# Tuning a nanobody against a bacterial prolyl isomerase

The target is a bacterial peptidyl-prolyl cis-trans isomerase, an enzyme that speeds rotation about the peptide bond preceding proline. The site combines a tyrosine-rich hydrophobic surface with arginine-bearing loops and the end of the chain.

Target sequence: MSRQKLPSGLKIKDTQVGTGAVAERGKLVTIHYRCWQNKGESCGNSHETGQPYSFILGRRQAIAGLEYGVEGMKIGGIRQIVVSPHLAYGKNKVAGLPANAALRFEIELLNIQSPDPHQIPTTK

The binder is a nanobody (VHH), numbered sequentially along its chain rather than by an antibody scheme.

Starting sequence: QVQLQESGGGLVQAGGSLRLSCTASGRTLSDYNMGWFRQAPGKEREFVATVFADGRYTDYADSVKGRFTISRDNAKNTVYLQMNSLKPEDTAVYYCAAEKYEDPPPGPLEYYWGQGTQVTVSS

The predicted pose of the binder on its target:
């Protein structure tokens, strides 16, 4: 199975390689994350909220940097990524972030599931 | 605000081709990652293709790889979807989409949506 080439502006370093199933497109993935800006300002931490983050890979449900950063991880893995602004929020201002913010994440892949085919998504 | 208008839909025979266009007003598309989604009756809206703001990276749903090509022309503020080798299962309303960022990271990704254009592929 060929893997999509990493987009320009995404850097990846595995600090722990997992041993379980591989995050593939079409799967529902669940992660813990920490997010920082380059100067160390936090932009989110799922450990503090107690709420892991879930999304379906390849469905454009998360910012591009995070979606491509998680692809290829194995369950139990921990990965650090650096995400250029065009793979995050670009020129858009999001609460707590300046325009053109580069983001850093530490991602722990907790679980991989097939999406429930009986769910009917609400259009947003 | 971004306002998106699709065109180019219609009725086509299986094996045929169509080219969809999406033109924006209110904002320039050069700042947006853009995409096409589709929705068949009774089904969820599904991802079809995306092209990044810099124009270099594209990606496709597995069901359309090799048959559909997304492109953008930032000078014309327009995104295209070239659809070749069309099949009856490609029948759907096709929506142009621009990525919308409302929540702080990593927050669910949302979109500005066009009104949609119907594509019907007869056997």
């Amino acid at each position: 199975m060929s893997r999509q080439k990493l987009p320009s502006g995404l850097k990846i370093k595995d600090t722990q390689v997992g041993t379980g199933a591989v995050a593939e497109r079409g799967k529902l993935v669940t992660i813990h994350y920490r997010c920082w800006q380059n100067k160390g300002e936090s932009c989110g931490n799922s450990h503090e909220t107690g709420q892991p983050y879930s999304f379906i890979l390849g469905r454009r449900q998360a910012i591009a940097g995070l979606e491509y950063g998680v692809e290829g991880m194995k369950i139990g893995g921990i990965r650090q990524i650096v995400v250029s602004p065009h793979l995050a929020y670009g020129k858009n201002k999001v609460a707590g972030l300046p325009a053109n913010a580069a983001l850093r994440f530490e991602i722990e892949l907790l679980n991989i599931q097939s999406p429930d085919p009986h769910q009917i998504p609400t259009t947003k | 605000q971004v306002q998106l208008q699709e065109s180019g839909g219609g009725l086509v025979q299986a094996g045929g081709s169509l080219r969809l266009s999406c033109t924006a007003s209110g904002r320039t598309l050069s700042d947006y990652n853009m995409g096409w989604f589709r929705q068949a009756p009774g089904k969820e809206r599904e991802f079809v293709a995306t092209v990044f703001a810099d124009g270099r990276y594209t990606d496709y749903a597995d069901s359309v790889k090799g048959r559909f090509t997304i492109s953008r022309d930032n000078a014309k503020n327009t995104v295209y979807l070239q659809m070749n080798s069309l099949k009856p299962e490609d029948t759907a309303v096709y929506y142009c989409a621009a990525e919308k960022y409302e929540d702080p990271p990593p927050g669910p990704l949302e979109y500005y949506w066009g009104q949609g254009t119907q594509v019907t592929v007869s056997s």

All structures and binding effects here are computed, not measured. Each step mutates the parent sequence, meaning the best design so far, and is compared with it.

## Step 1: L109M

L109, in the binder's CDR3, lies against target R60, Q61 and A62 and makes a backbone-to-backbone hydrogen bond with Q61. In predicted binding, L109M versus the parent sequence ends with the advantage to the parent, which stays.

The variant cannot be placed reliably on the target, so its contacts are unknown. Methionine is also hydrophobic, but may fit less snugly than branched leucine.

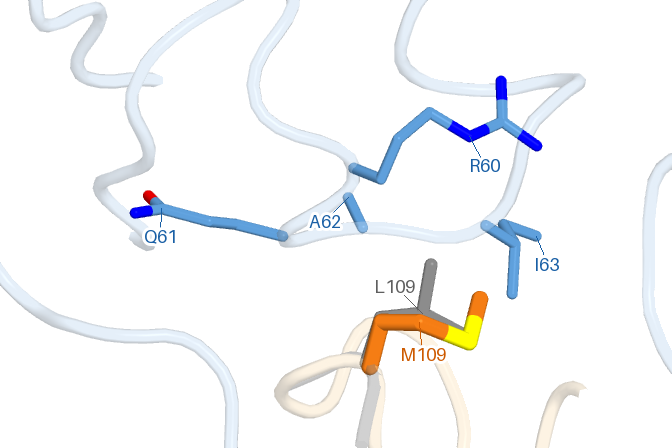
L109M beside target R60, Q61, A62 and I63, with the old side chain gray, the new one orange and target residues blue, as in all close-ups. Throughout, dashed lines are the polar contacts of just the one model drawn; the description keeps to bonds found in a majority of the models.

## Step 2: P108Q

The neighboring CDR3 residue, P108, only grazes target Y53 and Q61. In the P108Q variant, the predicted interaction is weakened, and the mutation is set aside.

No dependable binding geometry emerges. With so little contact to lose, the cost may lie in how this particular loop responds to losing a rigid proline.

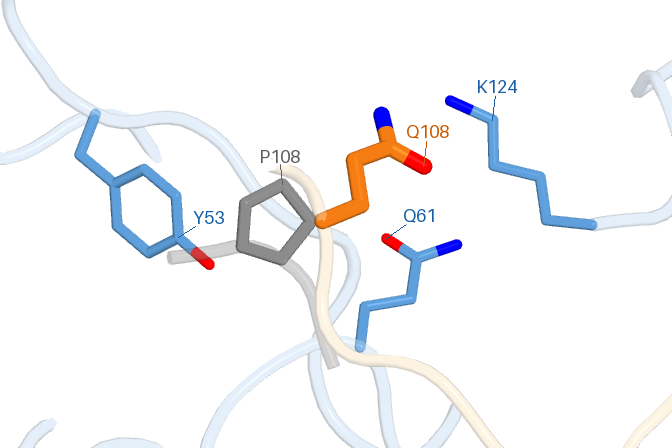
P108Q near target Y53, Q61 and K124, with the designs superimposed.

## Step 3: N33L

N33, in CDR1, makes only slight contact with target H86. Judged against the parent sequence, N33L confers diminished predicted binding and is dropped.

The modelled complex is uncertain. Leucine is close to asparagine in size, so losing the polar amide is a plausible cause, though the original contact does not explain it.

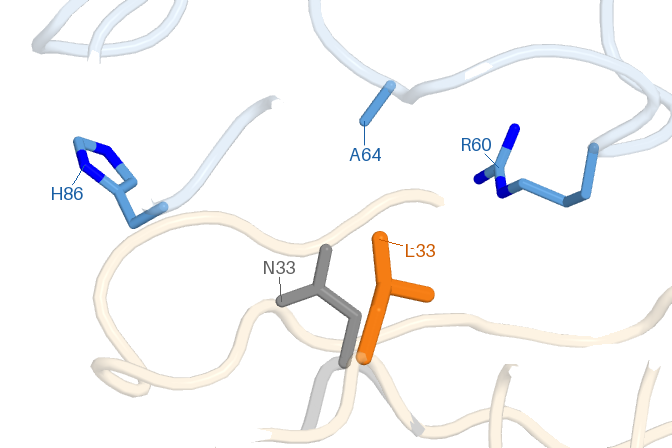
N33L with target R60, A64 and H86.

## Step 4: G107L

G107 in CDR3 brushes target Y53, Q61 and Y89. When G107L is compared with the parent sequence, predicted binding favors the parent.

The variant's position is unresolved. Glycine permits tight turns and close backbone approaches, either of which a leucine could obstruct.

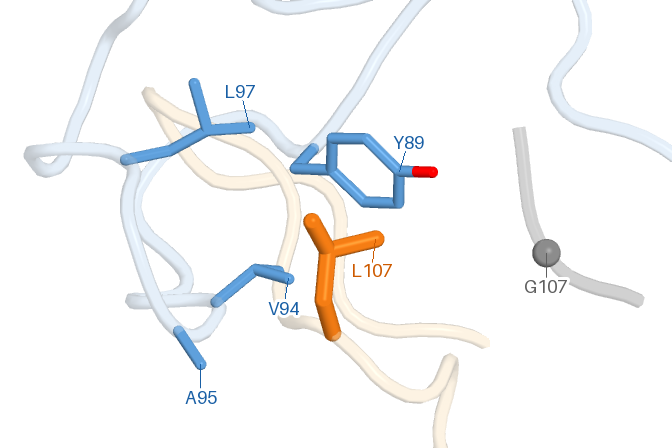
G107L near target Y89, V94, A95 and L97, with the designs superimposed.

## Step 5: L109N

This mutation puts an amide in place of the CDR3 leucine that rests on target R60, Q61 and A62. In the L109N variant, the modelled interaction is weakened, so leucine stays.

There are no trustworthy new contacts to inspect. Asparagine could still offer the backbone hydrogen bond to Q61, which suggests that, as with methionine, side-chain fit is the problem.

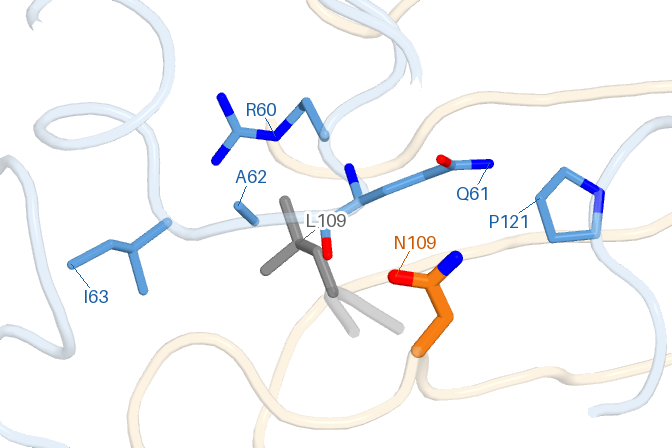
L109N with target R60, Q61, A62, I63 and P121.

## Step 6: P105L

P105 in CDR3 sits against a hydrophobic patch formed by target Y89, L97 and L103. Judged against the parent sequence, P105L confers improved predicted binding, and the variant becomes the new parent.

Leucine keeps the contacts with Y89 and L97 but not L103, while binder L109 gains one with target I63. Leucine suits this oily surface, and removing the proline ring may let the loop settle better.

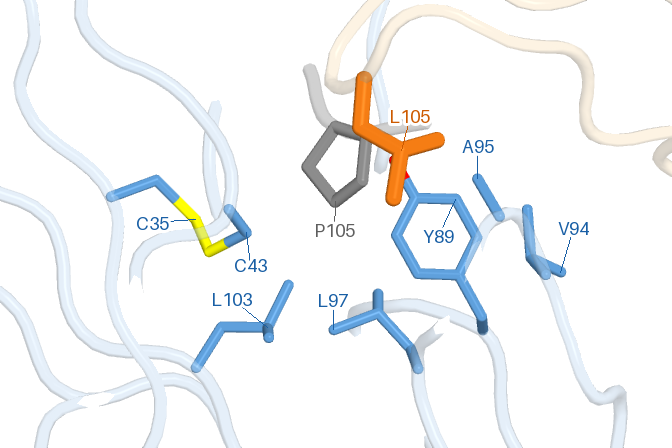
P105L among target C35, C43, Y89, V94, A95, L97 and L103.

## Step 7: T50E

T50, in CDR2, lightly touches target R60. For T50E versus the parent sequence, the predicted advantage goes to the parent.

The variant has no well-defined placement. Glutamate beside arginine looks attractive, but binder E99 already pairs with R60 in the starting design, and a second, partly buried charge may cost more than it returns.

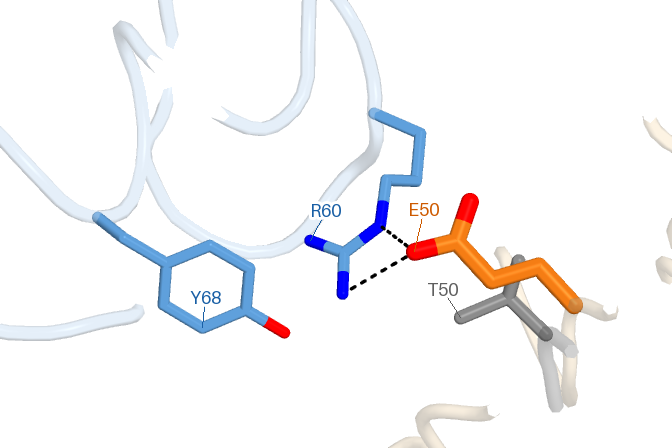
T50E with target R60 and Y68.

## Step 8: P106D

P106 in CDR3 nestles against target Y33, Y53 and L66. In the P106D variant, the predicted interaction is greatly weakened, and proline is retained.

No credible complex is obtained. Proline rings stack well on aromatic side chains, whereas aspartate would have to shed water to bury its charge among these residues.

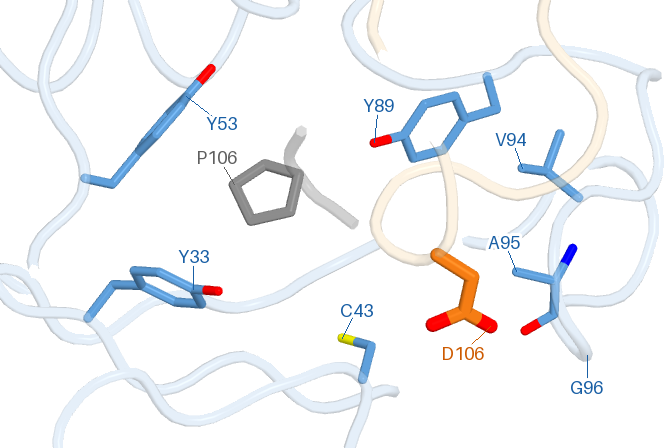
P106D near target Y33, C43, Y53, Y89, V94, A95 and G96, with the designs superimposed.

## Step 9: D59E

Binder D59, in CDR2, forms a salt bridge with target R25 and a hydrogen bond with target Y68. Judged against the parent sequence, D59E confers sharply diminished predicted binding and is discarded.

The variant cannot be positioned with any certainty. The charge is unchanged, so the extra methylene probably carries the carboxylate out of register with its partners.

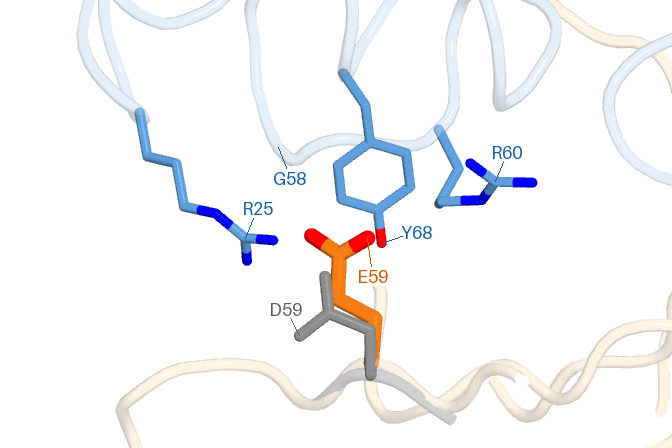
D59E near target R25, G58, R60 and Y68, with the designs superimposed.

## Step 10: P108Q

P108Q is now made in the parent sequence carrying L105, where P108 still only skims target Y53 and Q61. In predicted binding, the advantage goes to the variant, which becomes the parent.

Q108 lies against target Y53, and its backbone hydrogen-bonds to target Y89. The binder also shifts: its Y57 trades contact with target Y68 for L87, Y101 hydrogen-bonds to target N92, P106 reaches target C43, and F52 leaves target A64 and L87.

The only sequence difference from step 2 is P105L, so the effect of glutamine depends on that neighbor. Replacing both prolines may open a loop conformation that replacing P108 alone does not.

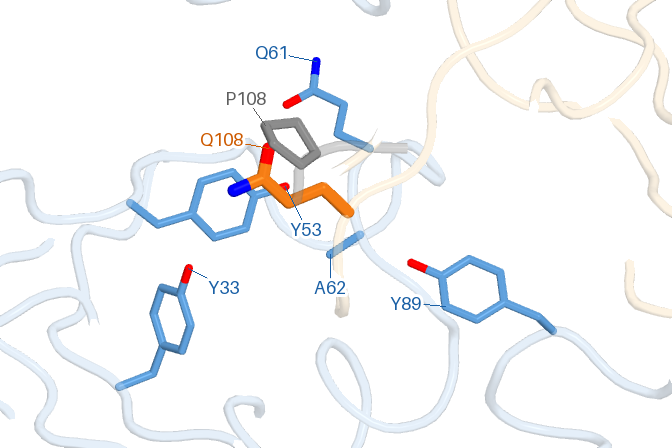
P108Q with target Y33, Y53, Q61, A62 and Y89, with the designs superimposed.

## Step 11: N33F

In the shifted arrangement, N33 of CDR1 hydrogen-bonds to target N92 and to the backbone of target Y89. In the N33F variant, the modelled interaction is much weakened, so asparagine stays.

The variant's contacts cannot be established. Phenylalanine adds bulk and can make neither bond. Together with N33L, this suggests a preference for a small polar residue.

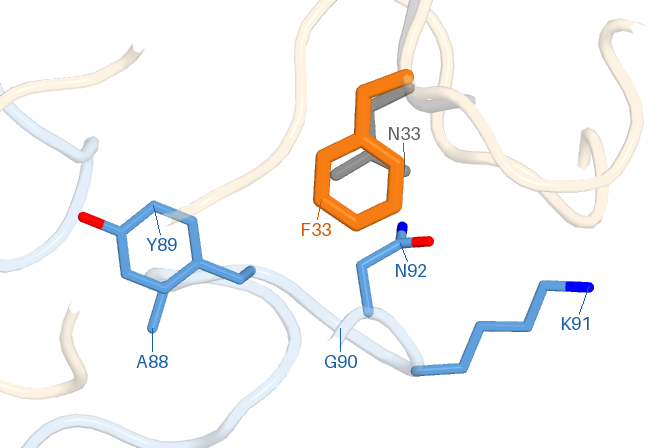
N33F near target A88, Y89, G90, K91 and N92, with the designs superimposed.

## Step 12: Q108N

Q108 in CDR3 contacts target Y53 and bonds through its backbone to target Y89. Judged against the parent sequence, Q108N confers diminished predicted binding and is not kept.

N108 only grazes target Y53, Q61, A62 and K124. Binder L105 loses a backbone hydrogen bond to target Y89, P106 loses target C43, and F37 loses target R60. In exchange, D59 pairs with target R25, and P104 meets target Y89 and V94. The shorter side chain seems unable to reach Y53 well enough to hold the loop in place.

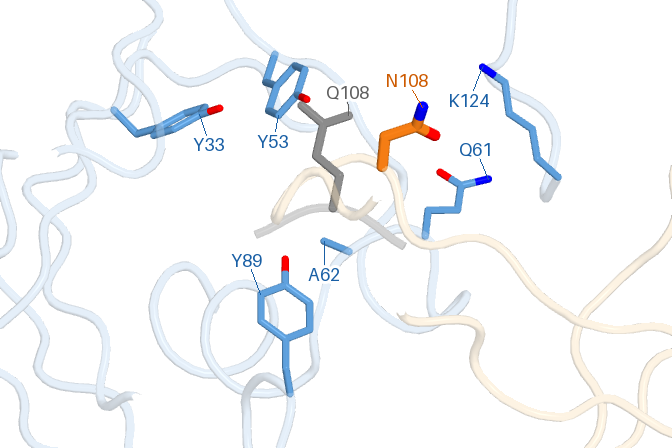
Q108N with target Y33, Y53, Q61, A62, Y89 and K124.

## Step 13: L109W

L109 of CDR3 now touches target R60, A62, I63 and Y89, and keeps its backbone bond to Q61. Comparing L109W with the parent sequence gives a large predicted advantage to the parent.

No reliable arrangement is found. The indole ring is probably too large for a space that, across all three substitutions, appears to favor leucine's shape.

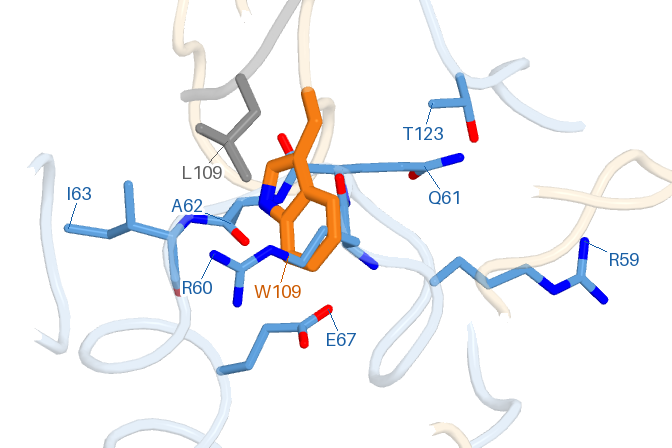
L109W near target R59, R60, Q61, A62, I63, E67 and T123, with the designs superimposed.

## Step 14: Y111V

Y111 in CDR3 hydrogen-bonds to the backbone of target R60, rests on target T123, and pairs backbone to backbone with target K124. In the Y111V variant, the predicted interaction is severely weakened, and tyrosine remains.

The geometry of this complex is in doubt. Valine lacks both the ring and the hydroxyl, so it probably cannot link the R60 loop to the target's tail.

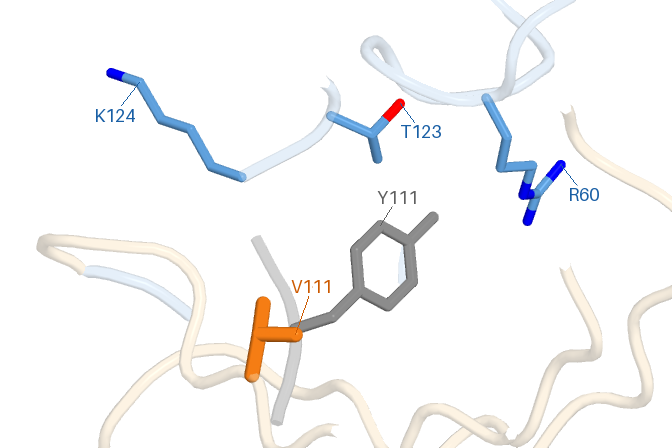
Y111V near target R60, T123 and K124, with the designs superimposed.

## Step 15: Y111R

Arginine now replaces the same tyrosine, with its contacts to target R60, T123 and K124. Judged against the parent sequence, Y111R confers greatly diminished predicted binding and is dropped too.

The placement is again uncertain. Arginine has reach and can donate hydrogen bonds, but brings positive charge near R60 and K124. Since neutral valine also fares badly, losing the tyrosine itself probably matters.

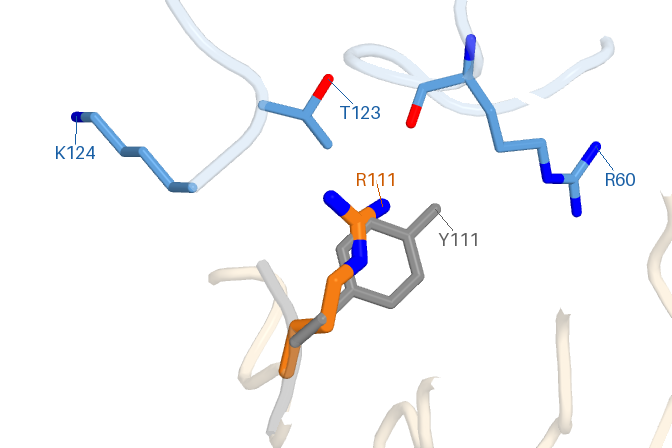
Y111R near target R60, T123 and K124, with the designs superimposed.

## Step 16: Y32N

Y32, in CDR1, has no consistent contact with the target. For Y32N versus the parent sequence, the predicted advantage goes to the variant, and the mutation is carried forward.

N32 makes only glancing contact with target N92, and binder Y57 loses its contact with target L87. These changes do not explain the gain, although a smaller polar residue might help CDR1 approach the target.

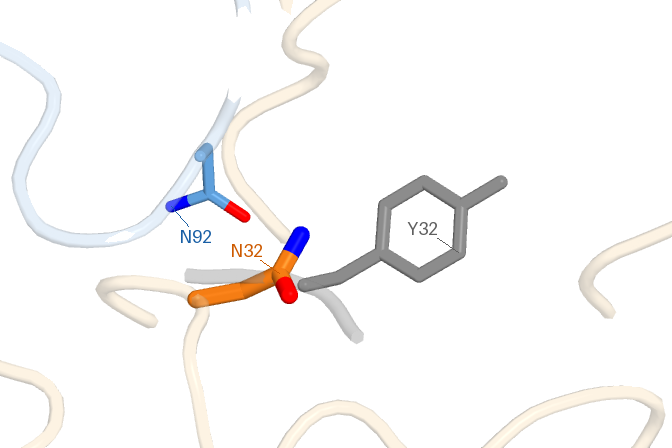
Y32N with target N92.

## The resulting design

The best design overall carries Y32N/P105L/P108Q. Its predicted binding is far better than that of the starting nanobody, and its interface is modelled with confidence.

Final sequence: QVQLQESGGGLVQAGGSLRLSCTASGRTLSDNNMGWFRQAPGKEREFVATVFADGRYTDYADSVKGRFTISRDNAKNTVYLQMNSLKPEDTAVYYCAAEKYEDPLPGQLEYYWGQGTQVTVSS

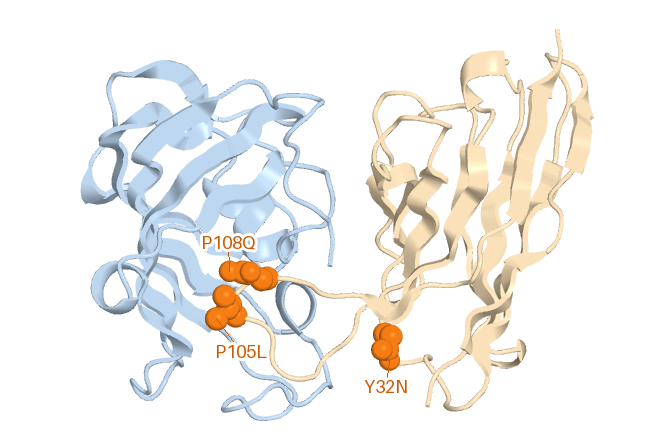
The final complex, with the target pale blue, the binder pale orange and side chains that differ from the start as orange spheres.

## What this target wants from a binder

The predictions favor a CDR3 that covers the target's aromatic surface while hydrogen-bonding through its backbone. That means leucine at binder position 105 near target Y89, proline at 106 against target Y33, C35 and C43, and glycine at 107, whose backbone bonds to target I63 and Y89. Glutamine at 108 reaches target Y53, but is favored only with L105 in place.

Along target R60 to I63, the preferred fit is leucine at 109, with tyrosine at 111 linking R60 to the target's tail. Around this core, aspartate at 59 pairs with target R25, and CDR1 does best with asparagine at 32 and 33. Binder E99 pairs with target R60, and Y101 contacts target Y89, N92 and V94, though neither position was varied.

The predictions disfavor an acidic residue at 50 or 106, hydrophobic replacements at 33, bulk at 107, and valine or arginine at 111. Even conservative swaps such as D59E, Q108N and L109M lower predicted binding, so length and shape appear to matter here as much as chemical class.